Designing a minibinder against a bacterial DUF3783 domain-containing protein

How does a small helical protein get a grip on a surface that is part oil and part salt? That is the problem posed by our target, a bacterial DUF3783 domain-containing protein, where methionines and aromatic rings lie among lysines, arginines and glutamates. Burying nonpolar surface pays, but any charge stripped of its water needs a new partner.

Here is the target: MDTSPRIYYWGFTPEELLLLDAFLQELSAPQSLVIEPEHAHLTVHEILFSEKKAGEELVPDEKVMLFFNVPAELIQQIMKGAKTRDVPRPIYAMVTKENIAWKFSDLVDHLKKEHEFMQRRFSGRKENGEGH

And here is the starting design, a 70-residue minibinder with three helices: QDFRRYIASAVFVVMRYVFDDVEDEELFDEFLKLYSVVTNDEEADEEELREKFEELMERVEEIAEEAEEQ

Folding the sequences together gives this model.
Amino acid sequence: MDTSPRIYYWGFTPEELLLLDAFLQELSAPQSLVIEPEHAHLTVHEILFSEKKAGEELVPDEKVMLFFNVPAELIQQIMKGAKTRDVPRPIYAMVTKENIAWKFSDLVDHLKKEHEFMQRRFSGRKENGEGH
Amino acid sequence: QDFRRYIASAVFVVMRYVFDDVEDEELFDEFLKLYSVVTNDEEADEEELREKFEELMERVEEIAEEAEEQ
């Protein structure tokens, strides 16, 4: 099994991918790969280690950057540097022992829910009492 | 066991929020330090890790409240 560090893109346009690849190359980041819509049905494990068999397409509605075995210091450099690029900032995630067994589509749904939860928690509306 | 994986995932979600909405580099570095301990220090006490995570989350909420009051 190849456990070399890797970064996966989901939901970016071709123009955005060119900018991200150039940015990551400046940082000497690990190999970057695209998860195609027809591969979203696969488990994360299959995406990492197996021949990717096409299936039902999922049209992306979020942008995700998924880290596999990427050192924390480099993740910080990527997230900090990305703020200055002309590319939408994605939901960031890492491969874990739990989520590696999930379908990638299920992982994306989970990330969306966590992201929305965090946005509501810190939007300030709950502290104003206007929600009754 | 599953606790460490959960915390590592949650820290990533929070770090993105900190950069997008709070813009506090010191707080970001604190979350990153927590992530490093969670992933690299097998001997770290899980209750202490959870308490640290909640402490940092309270700091994020305080900053968001202060910004709203302005």
């Amino acid at each position: 099994m190849d456990t070399s560090p890797r970064i996966y893109y989901w939901g970016f346009t071709p123009e955005e991918l060119l900018l991200l690849d150039a940015f990551l190359q400046e940082l000497s980041a690990p190999q970057s790969l695209v998860i195609e819509p027809e591969h979203a049905h696969l488990t994360v494990h299959e995406i990492l280690f197996s021949e990717k068999k096409a299936g039902e397409e999922l049209v992306p509605d979020e942008k995700v950057m998924l880290f596999f075995n990427v050192p924390a210091e480099l993740i910080q450099q990527i997230m900090k540097g990305a703020k200055t690029r002309d590319v939408p900032r994605p939901i960031y995630a890492m491969v874990t022992k739990e989520n590696i067994a999930w379908k990638f589509s299920d992982l994306v749904d989970h990330l969306k829910k966590e992201h929305e939860f965090m946005q509501r928690r810190f939007s300030g509306r709950k502290e104003n009492g206007e929600g009754h | 066991q599953d606790f460490r994986r959960y915390i590592a995932s949650a820290v990533f979600v929070v770090m993105r929020y900190v950069f997008d909405d709070v813009e506090d580099e010191e707080l970001f570095d604190e979350f990153l330090k927590l992530y490093s301990v969670v992933t690299n220090d097998e001997e770290a006490d899980e209750e202490e890790l959870r308490e640290k995570f909640e402490e940092l989350m309270e700091r994020v909420e305080e900053i968001a409240e202060e910004a709203e009051e302005q």

All the structures and binding outcomes are computed, and none has been measured. At each step a script makes substitutions in the best design so far, and only improvements carry forward. Residues numbered above 70 belong to the target, as does F67; all others I name are the binder's.

Here's what S9→Y, R16→V and D29→Y do to this binder: they lower its predicted affinity. Neither the start nor this variant can be placed reliably on the target, so contacts offer no explanation.

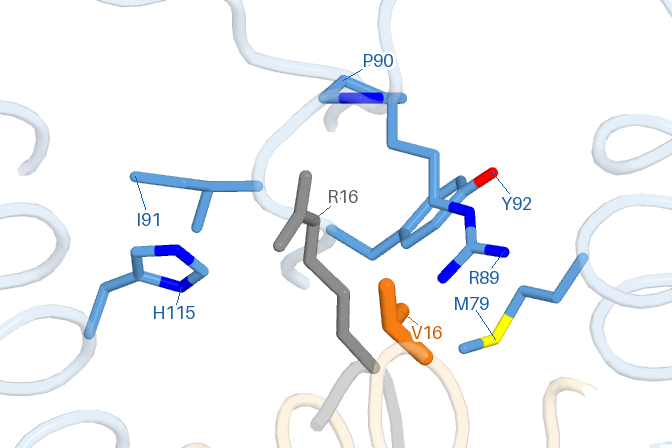
R16→V with target M79, R89 and Y92, showing the old side chain in gray, the new in orange and target residues in blue. Only one of the repeated predictions is pictured each time, with dashes for its possible hydrogen bonds; the description keeps to bonds found in a majority of the models.

Carrying R5→D and L32→F, the binder is predicted to bind more strongly than the start. It now has a well-defined position, with D5 on helix 1 forming a salt bridge to target K97, and F32 on helix 2 lying against A72, E73 and Q76. Either the charge pairing or the broader ring could be responsible, and we keep both.

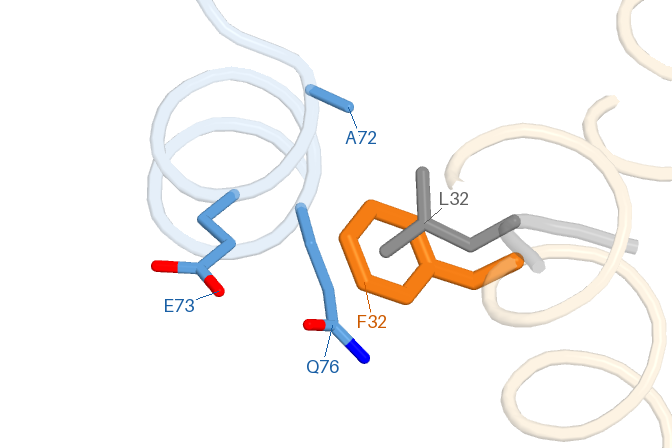
L32→F beside target A72, E73 and Q76.

With D2→R, D21→N and M57→T, modelled engagement stays about the same, so we leave them behind. Position 2 has no lasting contact, position 21 only grazes the target, and threonine at 57 rests on target F122 as methionine does.

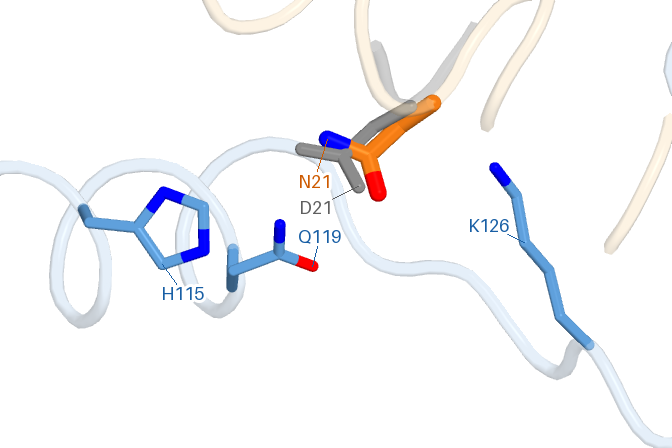
D21→N near target H115, Q119 and K126.

All told, the variant with F28→M and F32→L is expected to bind more weakly. These helix 2 rings cover the target from A72 to K80, and without them the binder has no convincing placement. Their flat faces probably help to seat it.

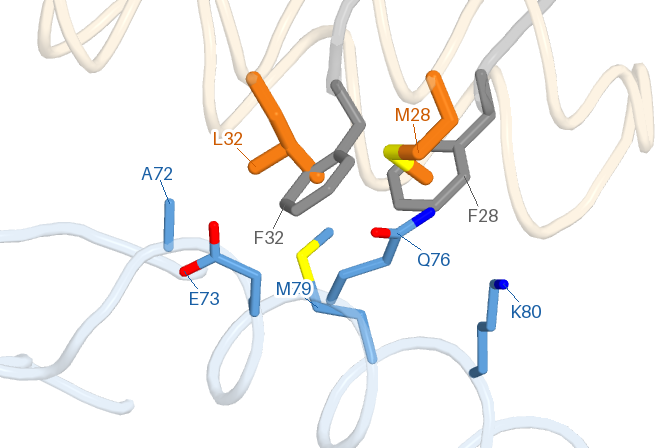
F28→M and F32→L along target A72, Q76, M79 and K80.

The next step, R16→S with D20→Y, raises predicted affinity. On helix 1, R16 gives up target Y92 and E114, and the small serine hydrogen-bonds to R89. Position 20 trades its salt bridge with R89 for packing against K83, R89 and Y92, plus a hydrogen bond to Y92. Perhaps shrinking one side chain makes room for the other. Both go forward.

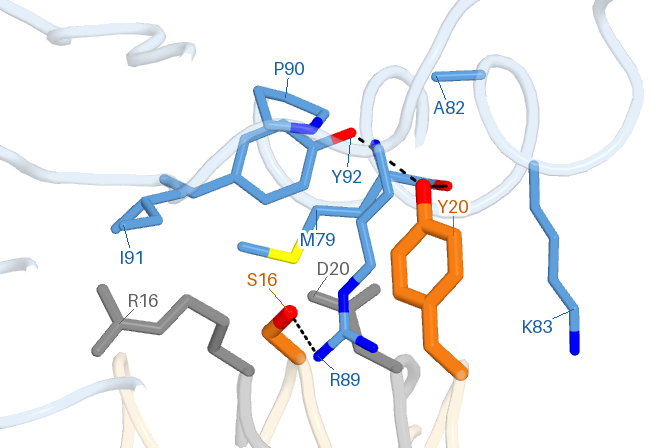
R16→S and D20→Y among target K83, R89 and Y92.

Carrying Y17→Q and F28→Y, the binder forms a weaker modelled interaction than the best design so far. Position 17 loses target Q119, while position 28 gains a hydrogen bond to Q76 but leaves M79. The added polarity may not repay the lost packing.

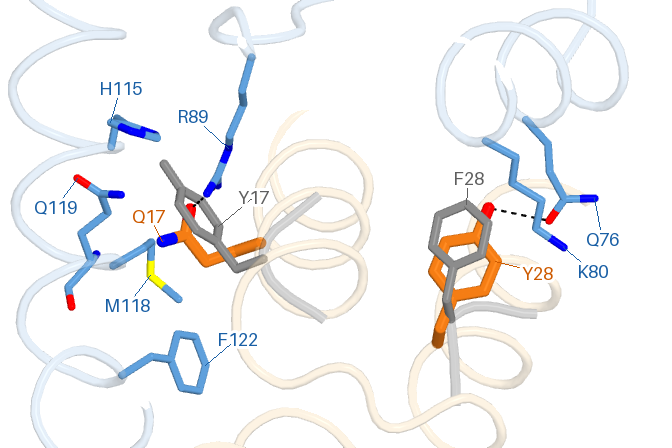
Y17→Q and F28→Y with target Q76, K80, M118 and Q119.

With F12→Q and Y20→S, predicted engagement falls sharply, and no reliable placement remains. F12, on helix 1, had nestled among target F67, I75, M79, Y92 and A93. A polar amide probably suits that oily pocket poorly, although the ring at 20 is lost at the same time.

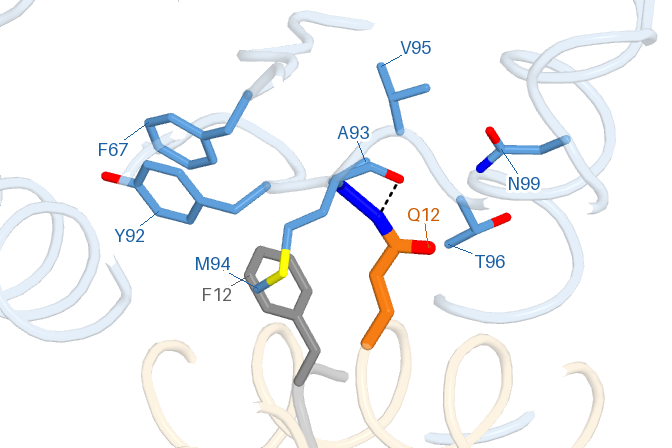
F12→Q with target F67, Y92, A93 and M94.

All told, D21→F, Y35→K and E68→F make computed binding far weaker, again with no dependable arrangement. We remove D21's salt bridge to target R89 and put a charge where Y35 covered nonpolar A72 and M94. Either could be costly.

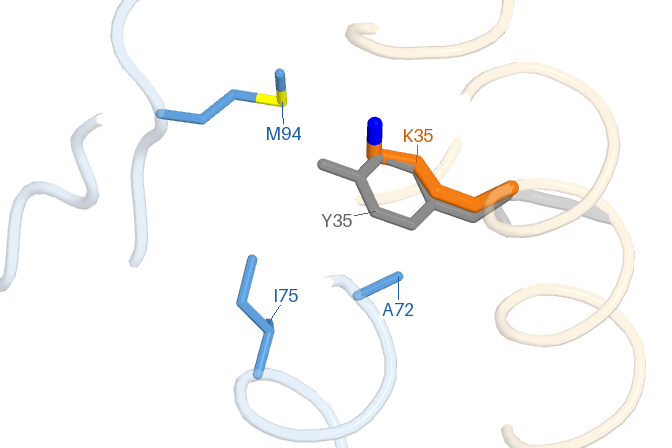
Y35→K, laid onto the earlier design's pose, beside target A72, I75 and M94.

Here's what Y20→D and F32→Y do: they greatly lower predicted affinity. The binder's position becomes uncertain. Aspartate at 20 was workable alongside R16, so my inference is that with serine at 16, neither position is left to hold target Y92. This step cannot separate that from the change at 32.

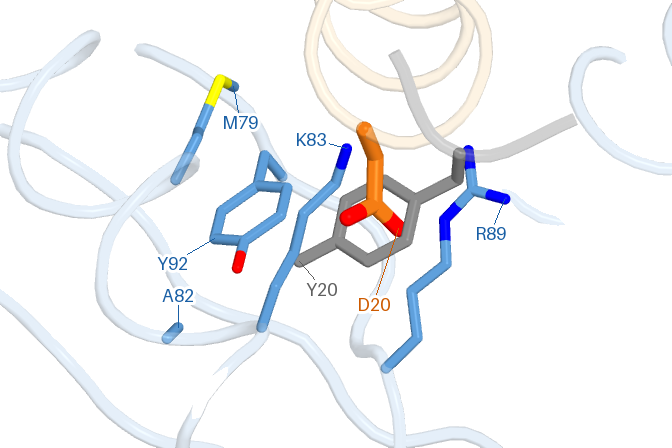
Y20→D near target K83, R89 and Y92.

Carrying F19→Y and V22→Q, the binder forms a stronger predicted interaction, and we keep both. Either ring at 19 lies against target K80 and K83, and position 22 has no steady partner here, so the contacts don't explain the gain.

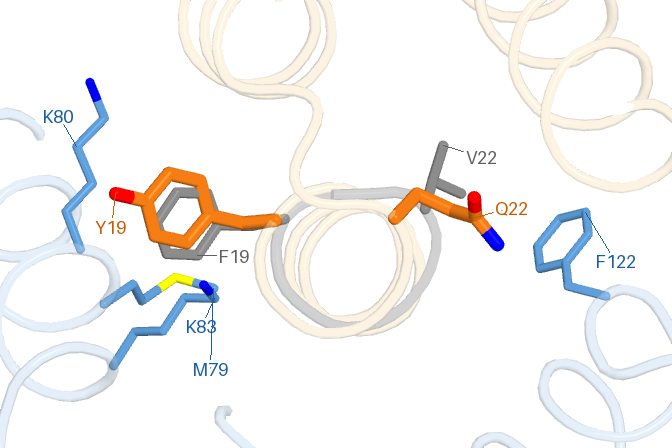
F19→Y and V22→Q with target K80, K83 and F122.

Modelled engagement wanes with F12→Y and E61→R. Tyrosine brings a hydroxyl to the oily pocket and loses target F67 and A93. On helix 3, a salt bridge to target R121 becomes a meeting of positive charges. Both plausibly hurt.

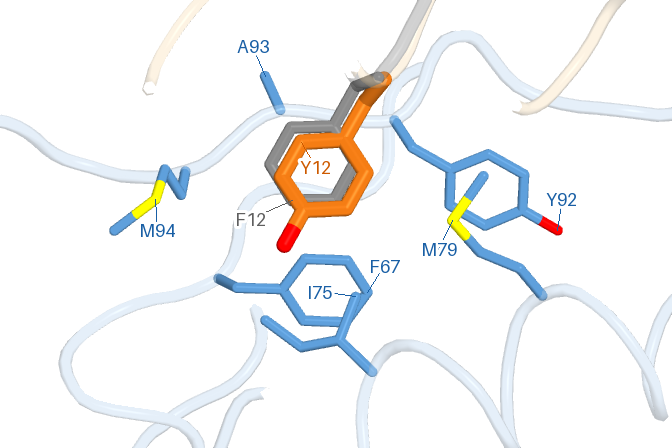
F12→Y among target F67, I75, M79 and Y92.

All told, the variant with A8→H, V14→M and E61→T is predicted to bind far more strongly. On helix 1, histidine settles against target M94, which alanine only brushed, and position 14 shifts from F122 to M118. Nearby, Y17 also gains M118, and D21 hydrogen-bonds to Q119. Fuller packing seems to outweigh E61's lost salt bridge, and all three substitutions carry forward.

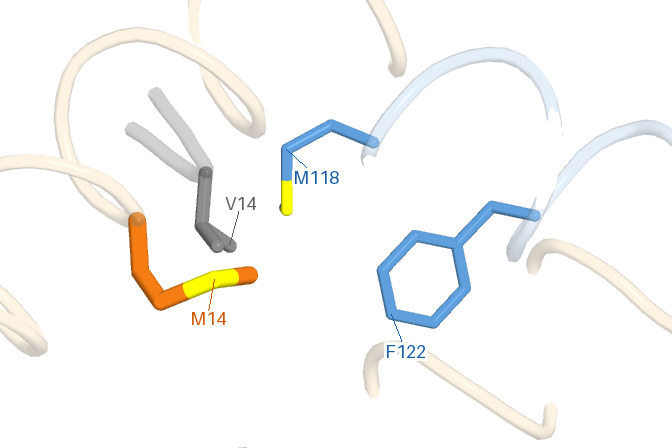
V14→M beside target M118 and F122.

Here's what Y35→W and E68→G do: they lower expected affinity. Tryptophan reaches the same target residues as tyrosine, whereas glycine forfeits a salt bridge to target R125 and may loosen the end of helix 3.

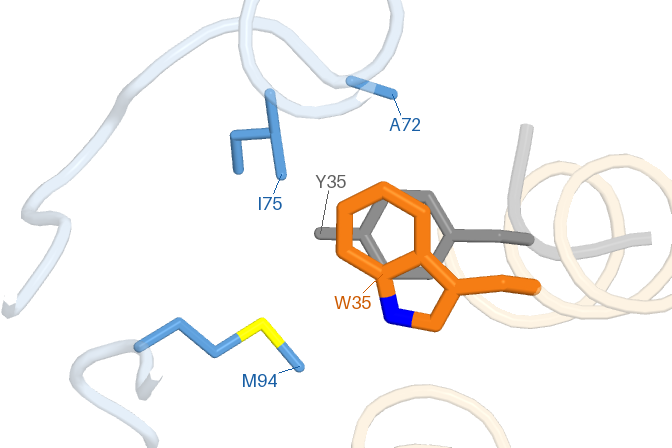
Y35→W against target A72, I75 and M94.

Carrying F12→L and Y19→L, the binder roughly matches the best design so far in predicted strength, and we keep neither. L12 retains only target A93 and M94, and L19 loses K80. Leucine is still nonpolar, though, and new hydrogen bonds, S16 to R89 and D29 to Q76, may compensate.

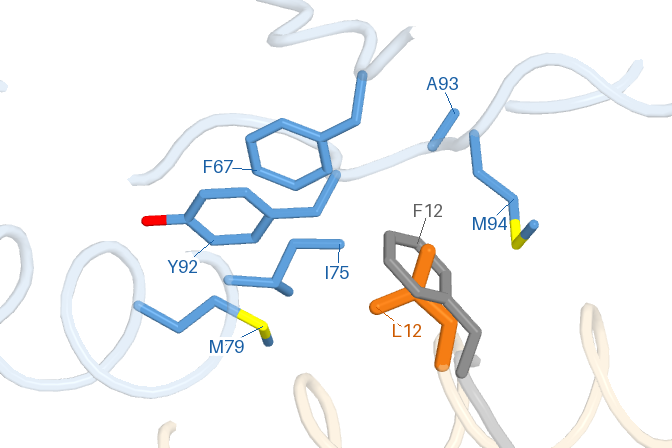
F12→L among target F67, M79, A93 and M94.

Computed engagement drops steeply with M14→K, A64→P and E68→I. Lysine brings a charge against target M118, proline loses F122 and probably disrupts helix 3, and isoleucine cannot pair with the charge of R125. We cannot apportion the blame.

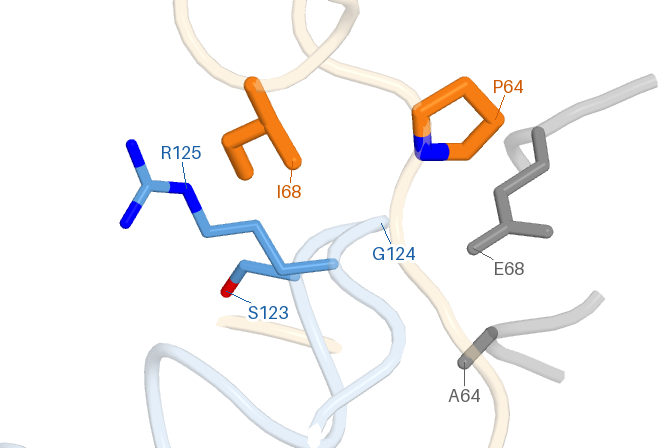
E68→I and A64→P near target S123, G124 and R125, with the old binder laid onto the new pose.

All told, S9→R, F32→Y and V60→A strengthen predicted binding, and they are kept. Where serine only skimmed the surface, arginine lies along target T96 and forms a salt bridge with E114. Positions 32 and 60 keep their partners, so the new charge pair is a tempting explanation, though it isn't tested alone. Tyrosine at 32 is evidently acceptable here, with Y20 in place.

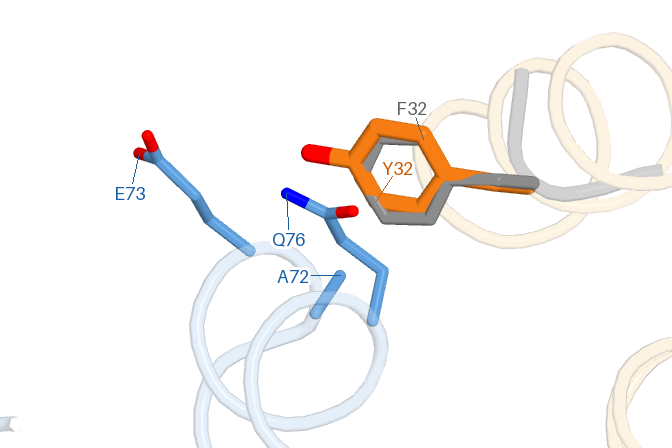
F32→Y against target A72, E73 and Q76.

Together, F12→L, Y17→M and F28→L lower modelled affinity. L12 loses target F67, I75 and M79, M17 cannot keep tyrosine's hydrogen bond to H115, and L28 retains only K80. Since leucine at 12 was tolerated earlier, the cost may lie at 17 or 28, or in the accumulated loss of rings.

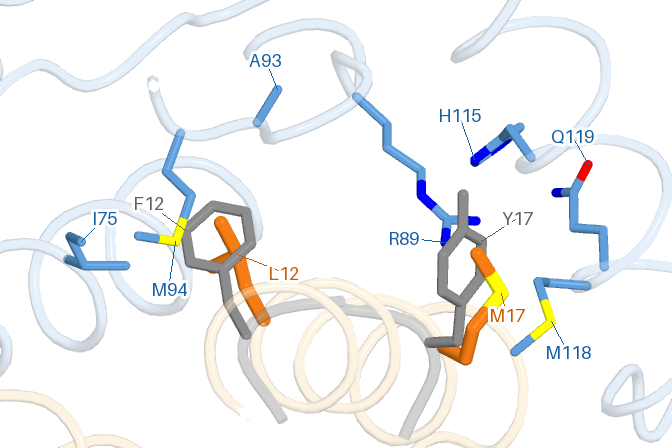
F12→L and Y17→M with target I75, M94, H115 and M118.

Carrying R9→Q, Y19→H and E25→Y, the binder forms a weaker predicted interaction. The salt bridges from R9 to target E114 and from E25 to K80 disappear. New hydrogen bonds, from H19 to the backbone of M79 and from Y25 to K83, apparently don't make up for them.

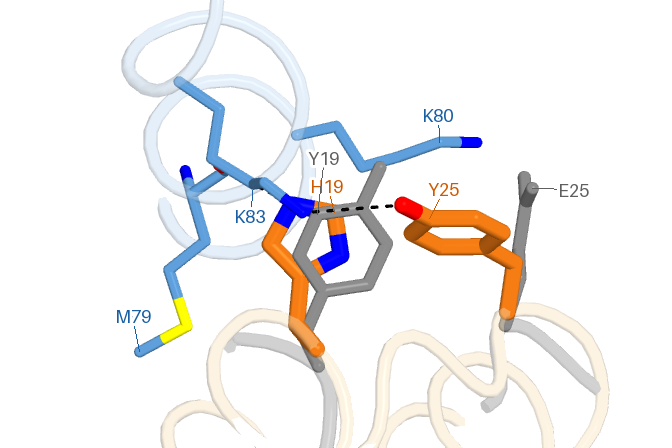
Y19→H and E25→Y beside target M79, K80 and K83.

The best design overall, predicted to bind far better than the start, is the one that gained R9, Y32 and A60: QDFRDYIHRAVFVMMSYVYYDQEDEELFDEFYKLYSVVTNDEEADEEELREKFEELMERATEIAEEAEEQ

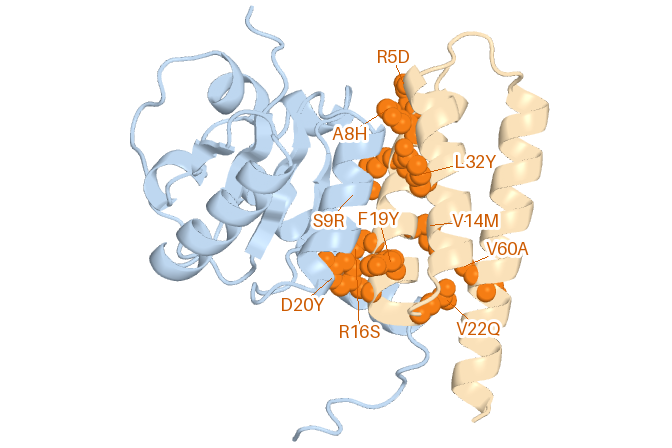
The whole final complex, with the target pale blue, the binder pale orange and side chains that differ from the start as orange spheres.

So what does this target want? The predictions favor an interface built on helix 1, with a nonpolar residue at 12, phenylalanine reaching most fully into the pocket around target F67, I75 and M79. They favor tyrosine at 17 against H115, and tyrosine at 20, alongside a small serine at 16, against K83, R89 and Y92. H8 and M14 add packing, though they arrived as part of a group. Helix 2 supplies rings at 28, 32 and 35, and helix 3 rests on target F122. Around this core, the favored charges are complementary: binder D5 with K97, R9 with E114, D21 with R89 and E25 with K80.

With the caution that substitutions always came in groups, the predictions argue against polar groups at 12, lysine at 14 or 35, a positive charge at 61, stripping the ring from 20 or 28, and proline or glycine late in helix 3.